The target is an exosome protein from the archaeal class Thermoprotei, or possibly one domain of it. The site combines beta strands with a neighbouring helical surface, and the binder is a nanobody.

Target sequence: MIRIHELEITTHCHATEDCSKVLKAIFNIVPPSLRDRIEVHKQLLHGYYGNEIVVYTVKVKDQADEILSYLASKLSDSEKAILSATLDLRYDHRTNKLYLRINKQEAFKDNIILYDSDDIVKITLSFKHSRGIKRVREYLREKGLIK

Starting nanobody: QVQLVESGGGLVQAGGSLRLSCAASGRTSSIGEMGWFRQAPGKEREIVGAITLKYNVIYYADSVRGRVTISRDYAQNTVYLQMNSLKPEDTAVYYCAADKNSRLTQSVTASDYAYWGQGTQVTVSS

Here is the predicted structure of the unmutated complex.
């Protein structure tokens, strides 16, 4: 049976940003009941011009379904329609991973809006037993992420 | 004001694992960050990893990344250091440290921390 093995949330905090606001964007993606217990791993990178970039990563296994259900409750019908129409561009059948790119500024404002730019929060869903995009689409429909 | 007590050190063979614990007491509501440091003989005290308590932001030094995990007892101000795949060069006195600040963006050094435990010896034999 198809299931989520791991859910990963990744975003960057650039030198000119307030990282507490970037962290808020991450926490808004997670149900309130999990926010005080999720672990955010930071890694320091140096950008092209020597500026520091912080990468925040959250990985969740056992409670990935709870986060997915929360996302389904936060997505508008129009966002669900966009996700449904573009699912084949977001799913990598070779790795069985689905990538959602969320507007980082809107996530800080507690809105989940798909976004095709670099200033994003990336959500990666790693599947087990997906057996191709058709099964993934059925699974997402059952969970309420798409119509 | 804040007292830190480490436990869990000991002798282990290379490739083995240990779990260190650090219990904080006193004015624990003022703690913003806790960290693990280590000091080998003749060397300076170096960061192993740290966690901000308000944000649960975790940092690991490159020398131990992938081999250690910091976790906490959610109901208490206790942090743990799980160390796996231990190497002889991991032999050191391990210290728990705490500070009132929360460092979201930068590396940390021993001079950044105000409170320290007594240390616990970890010895990794070949």
């Amino acid at each position: 049976m198809i299931r989520i093995h791991e859910l990963e949330i990744t975003t960057h905090c650039h030198a000119t940003e307030d990282c507490s606001k970037v962290l808020k964007a991450i926490f808004n993606i997670v149900p309130p009941s999990l926010r005080d217990r999720i672990e955010v791993h930071k890694q320091l990178l140096h950008g092209y011009y020597g500026n520091e970039i912080v990468v925040y990563t959250v990985k969740v296994k056992d409670q990935a379904d709870e986060i997915l259900s929360y996302l389904a409750s936060k997505l508008s019908d129009s966002e669900k329609a966009i996700l449904s129409a573009t699912l084949d561009l977001r799913y990598d059948h070779r790795t069985n991973k689905l990538y959602l790119r969320i507007n980082k500024q809107e996530a800080f404002k507690d809105n989940i809006i798909l976004y095709d730019s670099d200033d994003i929060v990336k959500i990666t869903l790693s599947f087990k037993h997906s057996r191709g995009i058709k099964r993934v689409r059925e699974y997402l429909r059952e969970k309420g992420l798409i119509k | 004001q804040v007292q830190l007590v480490e436990s869990g050190g000991g002798l282990v063979q290379a490739g083995g694992s240990l779990r260190l614990s650090c219990a904080a007491s006193g004015r624990t509501s003022s703690i913003g960050e806790m960290g693990w440091f280590r000091q080998a003989p003749g060397k300076e005290r170096e960061i192993v990893g740290a966690i901000t308590l308000k944000y649960n932001v975790i940092y690991y030094a490159d020398s131990v990344r992938g081999r250690v995990t910091i976790s906490r007892d959610y109901a208490q101000n206790t942090v743990y250091l799980q160390m796996n795949s231990l190497k002889p060069e991991d032999t050191a006195v391990y210290y728990c440290a705490a500070d009132k600040n929360s460092r979201l963006t930068q590396s940390v050094t021993a001079s950044d921390y105000a409170y320290w435990g007594q240390g616990t010896q970890v010895t990794v034999s070949s």

All structures and outcomes here are computed predictions, not measurements. Residues are numbered sequentially along each chain, without an antibody numbering scheme.

In the starting design, the nanobody's CDR2 loop pairs with a target strand through backbone hydrogen bonds, while CDR3 rests against a helix. Each mutant edits the current lead, the best nanobody so far.

## Mutant 1

Is lysine in place of Ile58 tolerated without loss of predicted affinity?

No, predicted affinity falls. Ile58, in CDR2, lies against target Glu39 and His41 and forms backbone hydrogen bonds with target Val40 and Lys42. The lysine mutant cannot be placed reliably. A flexible, charged side chain may support this strand pairing poorly.

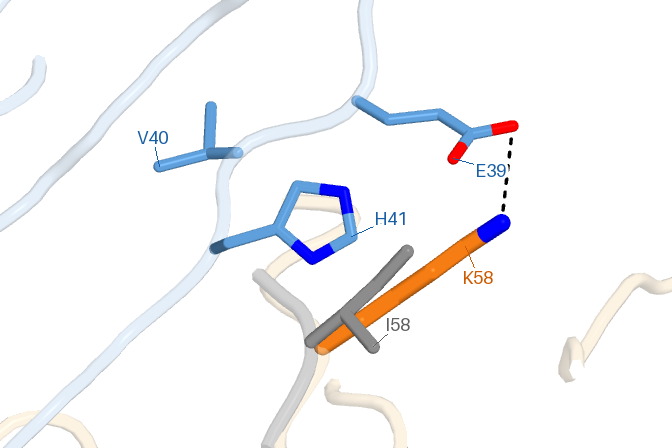
Lysine in place of Ile58, with the old side chain gray, the new one orange, and target Glu39, Val40 and His41 blue. In every panel, a dashed line is a polar contact in that particular model; some don't hold up in repeat predictions, and the text doesn't count them.

## Mutant 2

How would serine in place of Thr105 change the interaction?

It is predicted to strengthen it greatly, and this mutant becomes the current lead. Both residues touch target Cys19 from CDR3, so the contacts do not explain the gain. Removing threonine's branch may let the loop settle more comfortably.

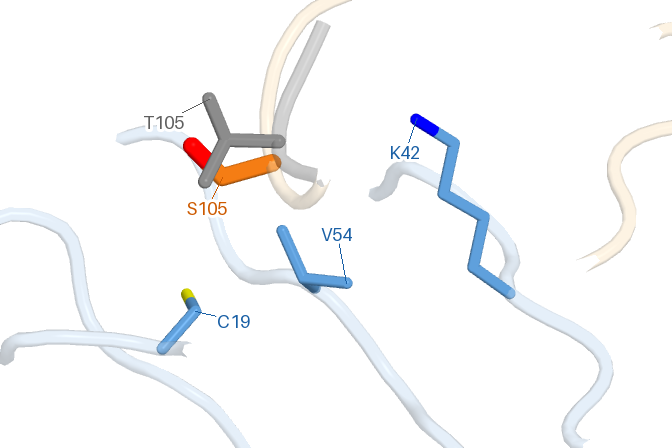
Serine in place of Thr105, with target Cys19, Lys42 and Val54.

## Mutant 3

Is glycine in place of Tyr55, with methionine in place of Ser105, predicted to be affinity-enhancing, affinity-reducing or neutral?

Strongly affinity-reducing, as modelled. In CDR2, Tyr55 leans on target Leu23, whereas glycine only grazes the surface. Met105 trades contact with target Cys19 for a backbone hydrogen bond to target Lys42. The binder's Val57, Tyr60 and Arg103 also lose contacts, and neither edit can be blamed alone.

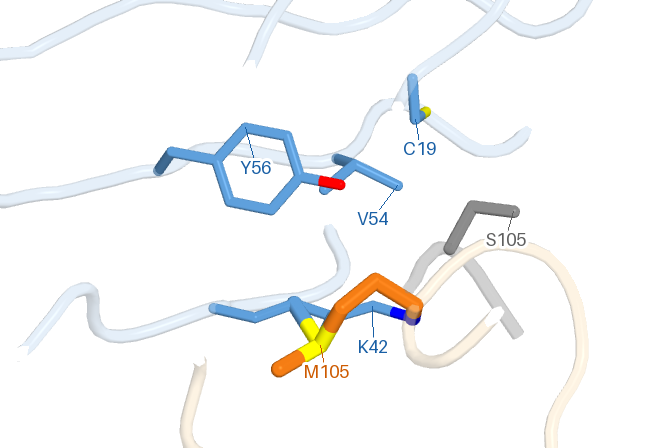
Methionine in place of Ser105, with target Cys19, Lys42, Val54 and Tyr56.

## Mutant 4

With proline in place of Leu104 and lysine in place of Ser107, does predicted binding match, exceed or fall short of the current lead's?

It is predicted to fall short. In CDR3, proline keeps leucine's contact with target Leu23 and its backbone bond to target Tyr56, but loses target Cys19 and Ser20. Lys107 settles against target Leu44, and binder Tyr55 reaches target Phe27. Reduced coverage of the helix may outweigh these gains, though the edits are not separated.

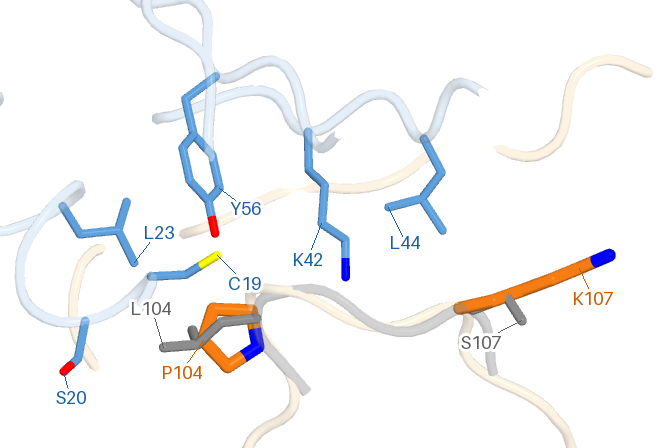
Proline in place of Leu104 and lysine in place of Ser107, with target Cys19, Ser20, Leu23 and Leu44.

## Mutant 5

How does glycine in place of Val57 compare with the current lead in predicted affinity?

Its predicted affinity is far lower. Val57, in CDR2, nestles against target Leu23, Val40 and Lys42, while the glycine mutant has no dependable pose. Glycine probably both empties this largely hydrophobic spot and loosens the strand.

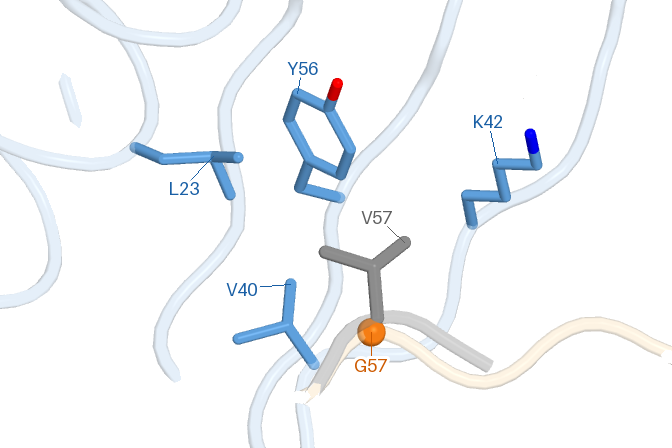
Glycine in place of Val57, laid onto the earlier design's pose, with target Leu23, Val40, Lys42 and Tyr56.

## Mutant 6

Can the binder take arginine in place of Tyr55 without losing predicted affinity?

No, computed affinity drops. Arginine leaves target Leu23 to lie against target Phe27 and Arg35 and form a salt bridge with target Asp36. Meanwhile, binder Val57 and Leu104 lose some packing, suggesting that the new charge pair does not repay the disturbed hydrophobic contacts.

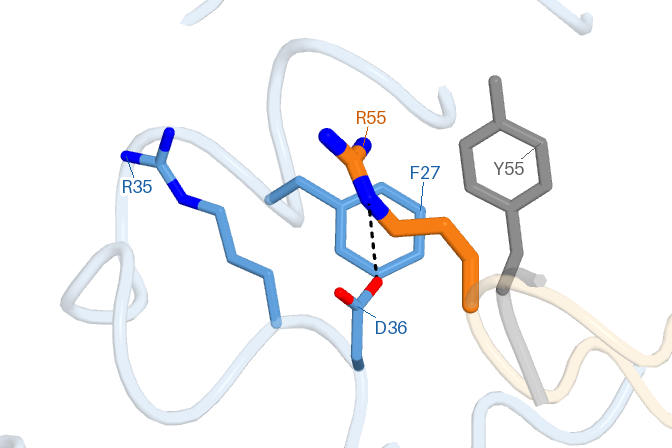
Arginine in place of Tyr55, with the old binder laid onto the new pose beside target Phe27, Arg35 and Asp36.

## Mutant 7

How would glycine in place of Tyr55, with lysine in place of Ser107, change the interaction?

The pair is expected to weaken it. Glycine gives up tyrosine's contact with target Leu23, and position 107 goes from skimming target Leu44 to skimming target Glu52. Binder Val57 and Tyr60 lose packing too. The missing ring is a plausible cause, but glycine is not tested alone here.

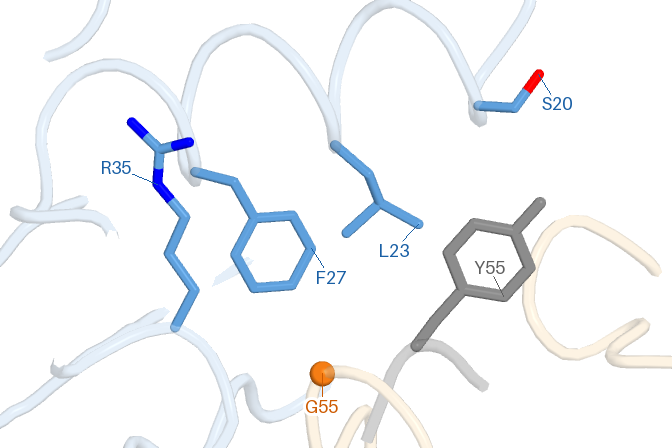
Glycine in place of Tyr55, with target Ser20, Leu23, Phe27 and Arg35.

## Mutant 8

Does aspartate in place of Gln106 enhance predicted affinity, reduce it or leave it alone?

The predicted effect is about neutral. This CDR3 position bonds to target Lys42 through its backbone, which aspartate also does, so the glutamine side chain seems dispensable. Elsewhere, binder Tyr55 gains some packing while Val57 and Leu104 lose some. The current lead stays.

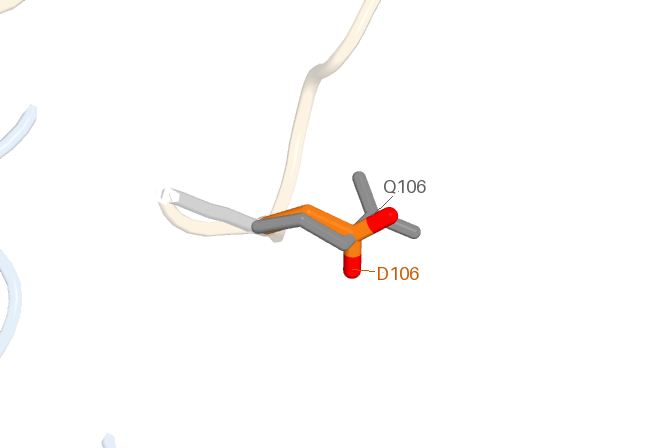
Aspartate in place of Gln106, with no target residue close enough to be drawn.

## Mutant 9

With glutamate in place of Val57 and phenylalanine in place of Ser105, is the current lead's predicted binding retained, exceeded or diminished?

Predicted binding is greatly diminished. In the current lead, Val57 meets target Leu23, Val40 and Lys42, and Ser105 meets target Cys19. The mutant's placement is too uncertain to assign contacts. Burying a charge at position 57 could be costly, although this pair alone cannot show which edit is responsible.

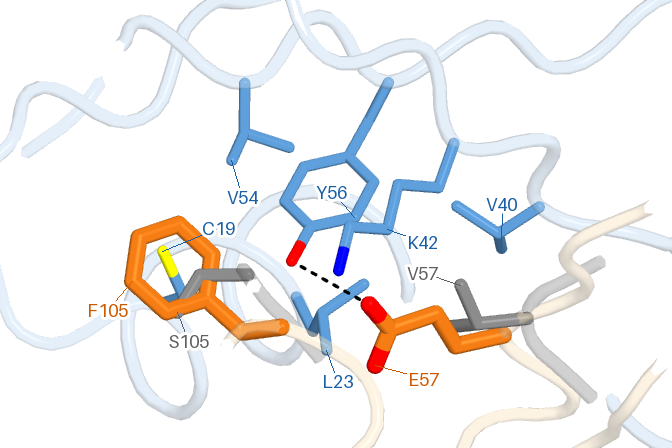
Glutamate in place of Val57 and phenylalanine in place of Ser105, with target Cys19, Leu23, Val40 and Lys42.

## Mutant 10

How does phenylalanine in place of Ile58, with isoleucine in place of Gln106, compare with the current lead?

It falls short in predicted affinity. Phe58 keeps the old contacts, and Ile106 adds packing against target Lys42 to the existing backbone bond. Binder Ser105 and Val108 gain contacts, but Tyr55 and Val57 both leave target Leu23, and Val57 also leaves target Val40. That hydrophobic patch may matter more than the additions.

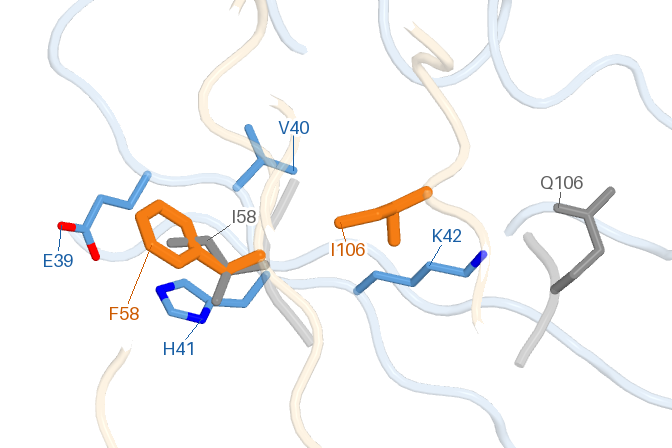
Phenylalanine in place of Ile58 and isoleucine in place of Gln106, with target Glu39, Val40, His41 and Lys42.

## Mutant 11

Are asparagine in place of Tyr55 and arginine in place of Ile58 tolerated together?

No, much predicted affinity is lost. Asn55 still touches target Leu23. Arg58 keeps the strand pairing and forms a salt bridge with target Glu39, but loses target His41. Binder Asn56 and Leu104 also lose contacts. As with lysine, a long, charged residue may suit position 58 poorly, though asparagine could share the blame.

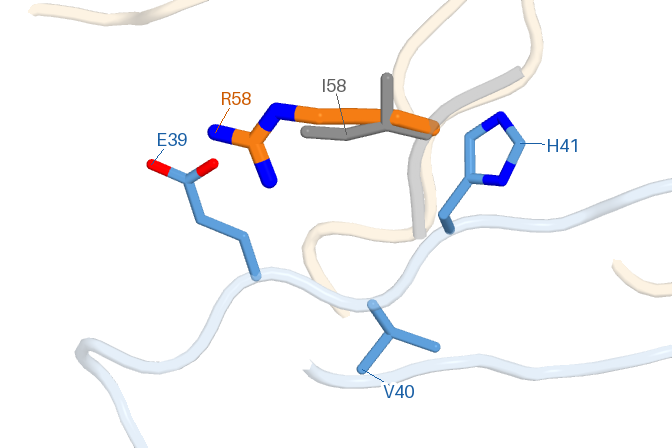
Arginine in place of Ile58, with target Glu39, Val40 and His41.

## Mutant 12

Is glycine in place of Gln106 predicted to be affinity-enhancing, affinity-reducing or neutral?

Affinity-enhancing in the prediction, so Gly106 joins Ser105 in the current lead. Its backbone keeps the hydrogen bond to target Lys42 and adds one to target Glu52, while Ser105 eases away from target Cys19. Glycine's flexibility may permit a better loop shape.

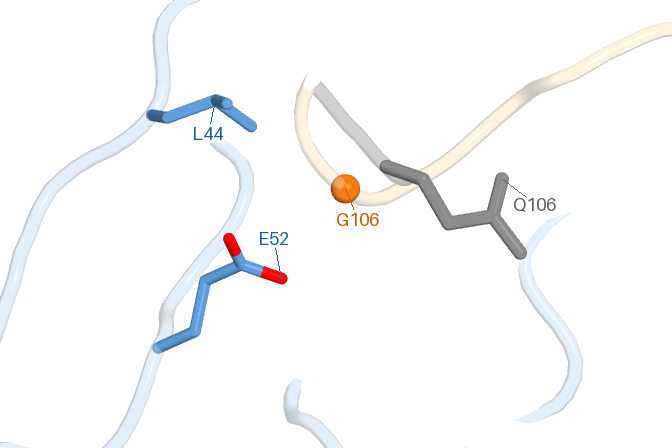
Glycine in place of Gln106, with target Leu44 and Glu52.

## Mutant 13

Does leucine in place of Ile58 retain, exceed or fall short of the current lead's predicted binding?

It roughly retains predicted binding, and the current lead is unchanged. Leucine reproduces the packing against target Glu39 and His41 and the backbone bonds to target Val40 and Lys42, as seems reasonable for a similarly sized aliphatic residue.

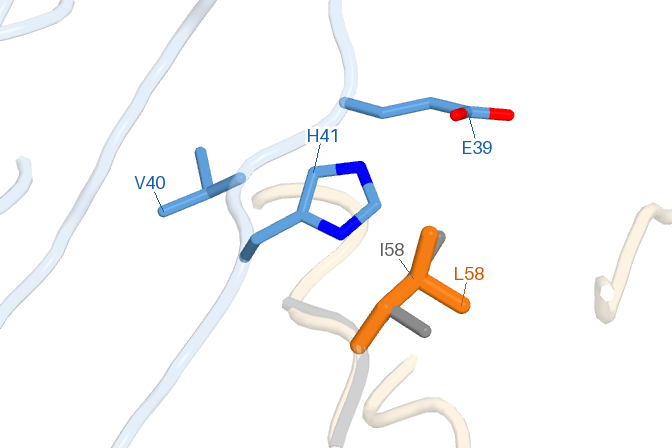
Leucine in place of Ile58, with target Glu39, Val40 and His41.

## Mutant 14

How does glutamate in place of Ser107 compare with the current lead?

It matches it closely in predicted affinity and is not carried forward. Serine only brushes target Leu44 and Glu52, whereas glutamate rests against that leucine. The closer contact apparently adds little.

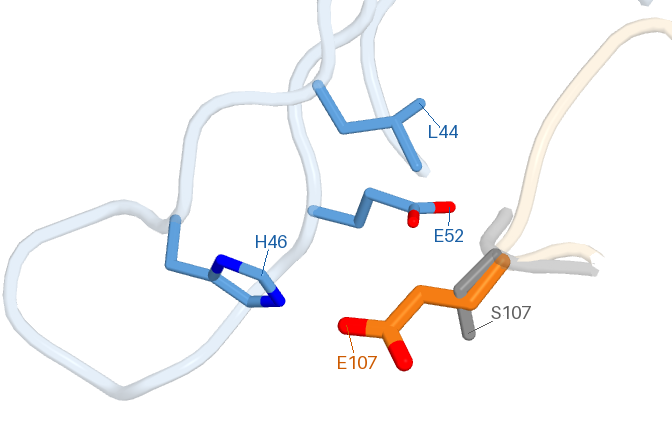
Glutamate in place of Ser107, with target Leu44, His46 and Glu52.

## Mutant 15

Are leucine in place of Ile58 and phenylalanine in place of Ser105 tolerated together?

Yes, predicted affinity even improves, and both enter the current lead. Leu58 preserves the strand contacts. Where serine only skimmed the surface, Phe105 fits against target Cys13, His14, Ala15, Cys19, Glu52 and Val54, although binder Gly106 loses its bond to target Glu52. Because leucine alone is neutral, the ring probably supplies the gain. This also points to glutamate as the problem in mutant 9, though that mutant lacks Gly106.

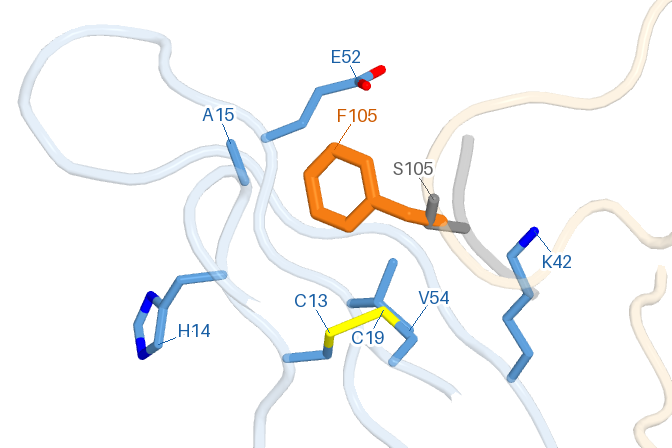
Phenylalanine in place of Ser105, with target Cys13, His14, Ala15, Cys19, Glu52 and Val54.

## What the predictions favor

The best design overall carries Leu58, Phe105 and Gly106. Its interface is confidently modelled, and it is predicted to bind far better than the starting nanobody.

Its sequence: QVQLVESGGGLVQAGGSLRLSCAASGRTSSIGEMGWFRQAPGKEREIVGAITLKYNVLYYADSVRGRVTISRDYAQNTVYLQMNSLKPEDTAVYYCAADKNSRLFGSVTASDYAYWGQGTQVTVSS

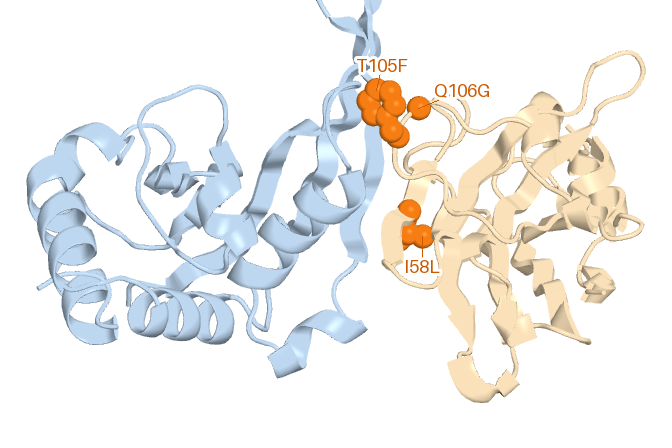
The whole final complex, with the target pale blue, the binder pale orange and the side chains that differ from the start as orange spheres.

In CDR2, the predictions favor backbone pairing of Asn56 and position 58 with target Val40 and Lys42. Tyr55 and Val57 supply hydrophobic cover around target Leu23, and position 58 does best with isoleucine or leucine.

In CDR3, they favor leucine at 104 against the helix, phenylalanine at 105 beside target Cys19 and Val54, and glycine at 106, whose backbone bonds to target Lys42. Position 107 accepts either serine or glutamate.

The predictions argue against removing Val57's side chain or putting positive charge at 55 or 58. Paired edits also cast doubt on glycine at 55, glutamate at 57 and proline at 104. New salt bridges bring no predicted net benefit when existing packing is lost along with them.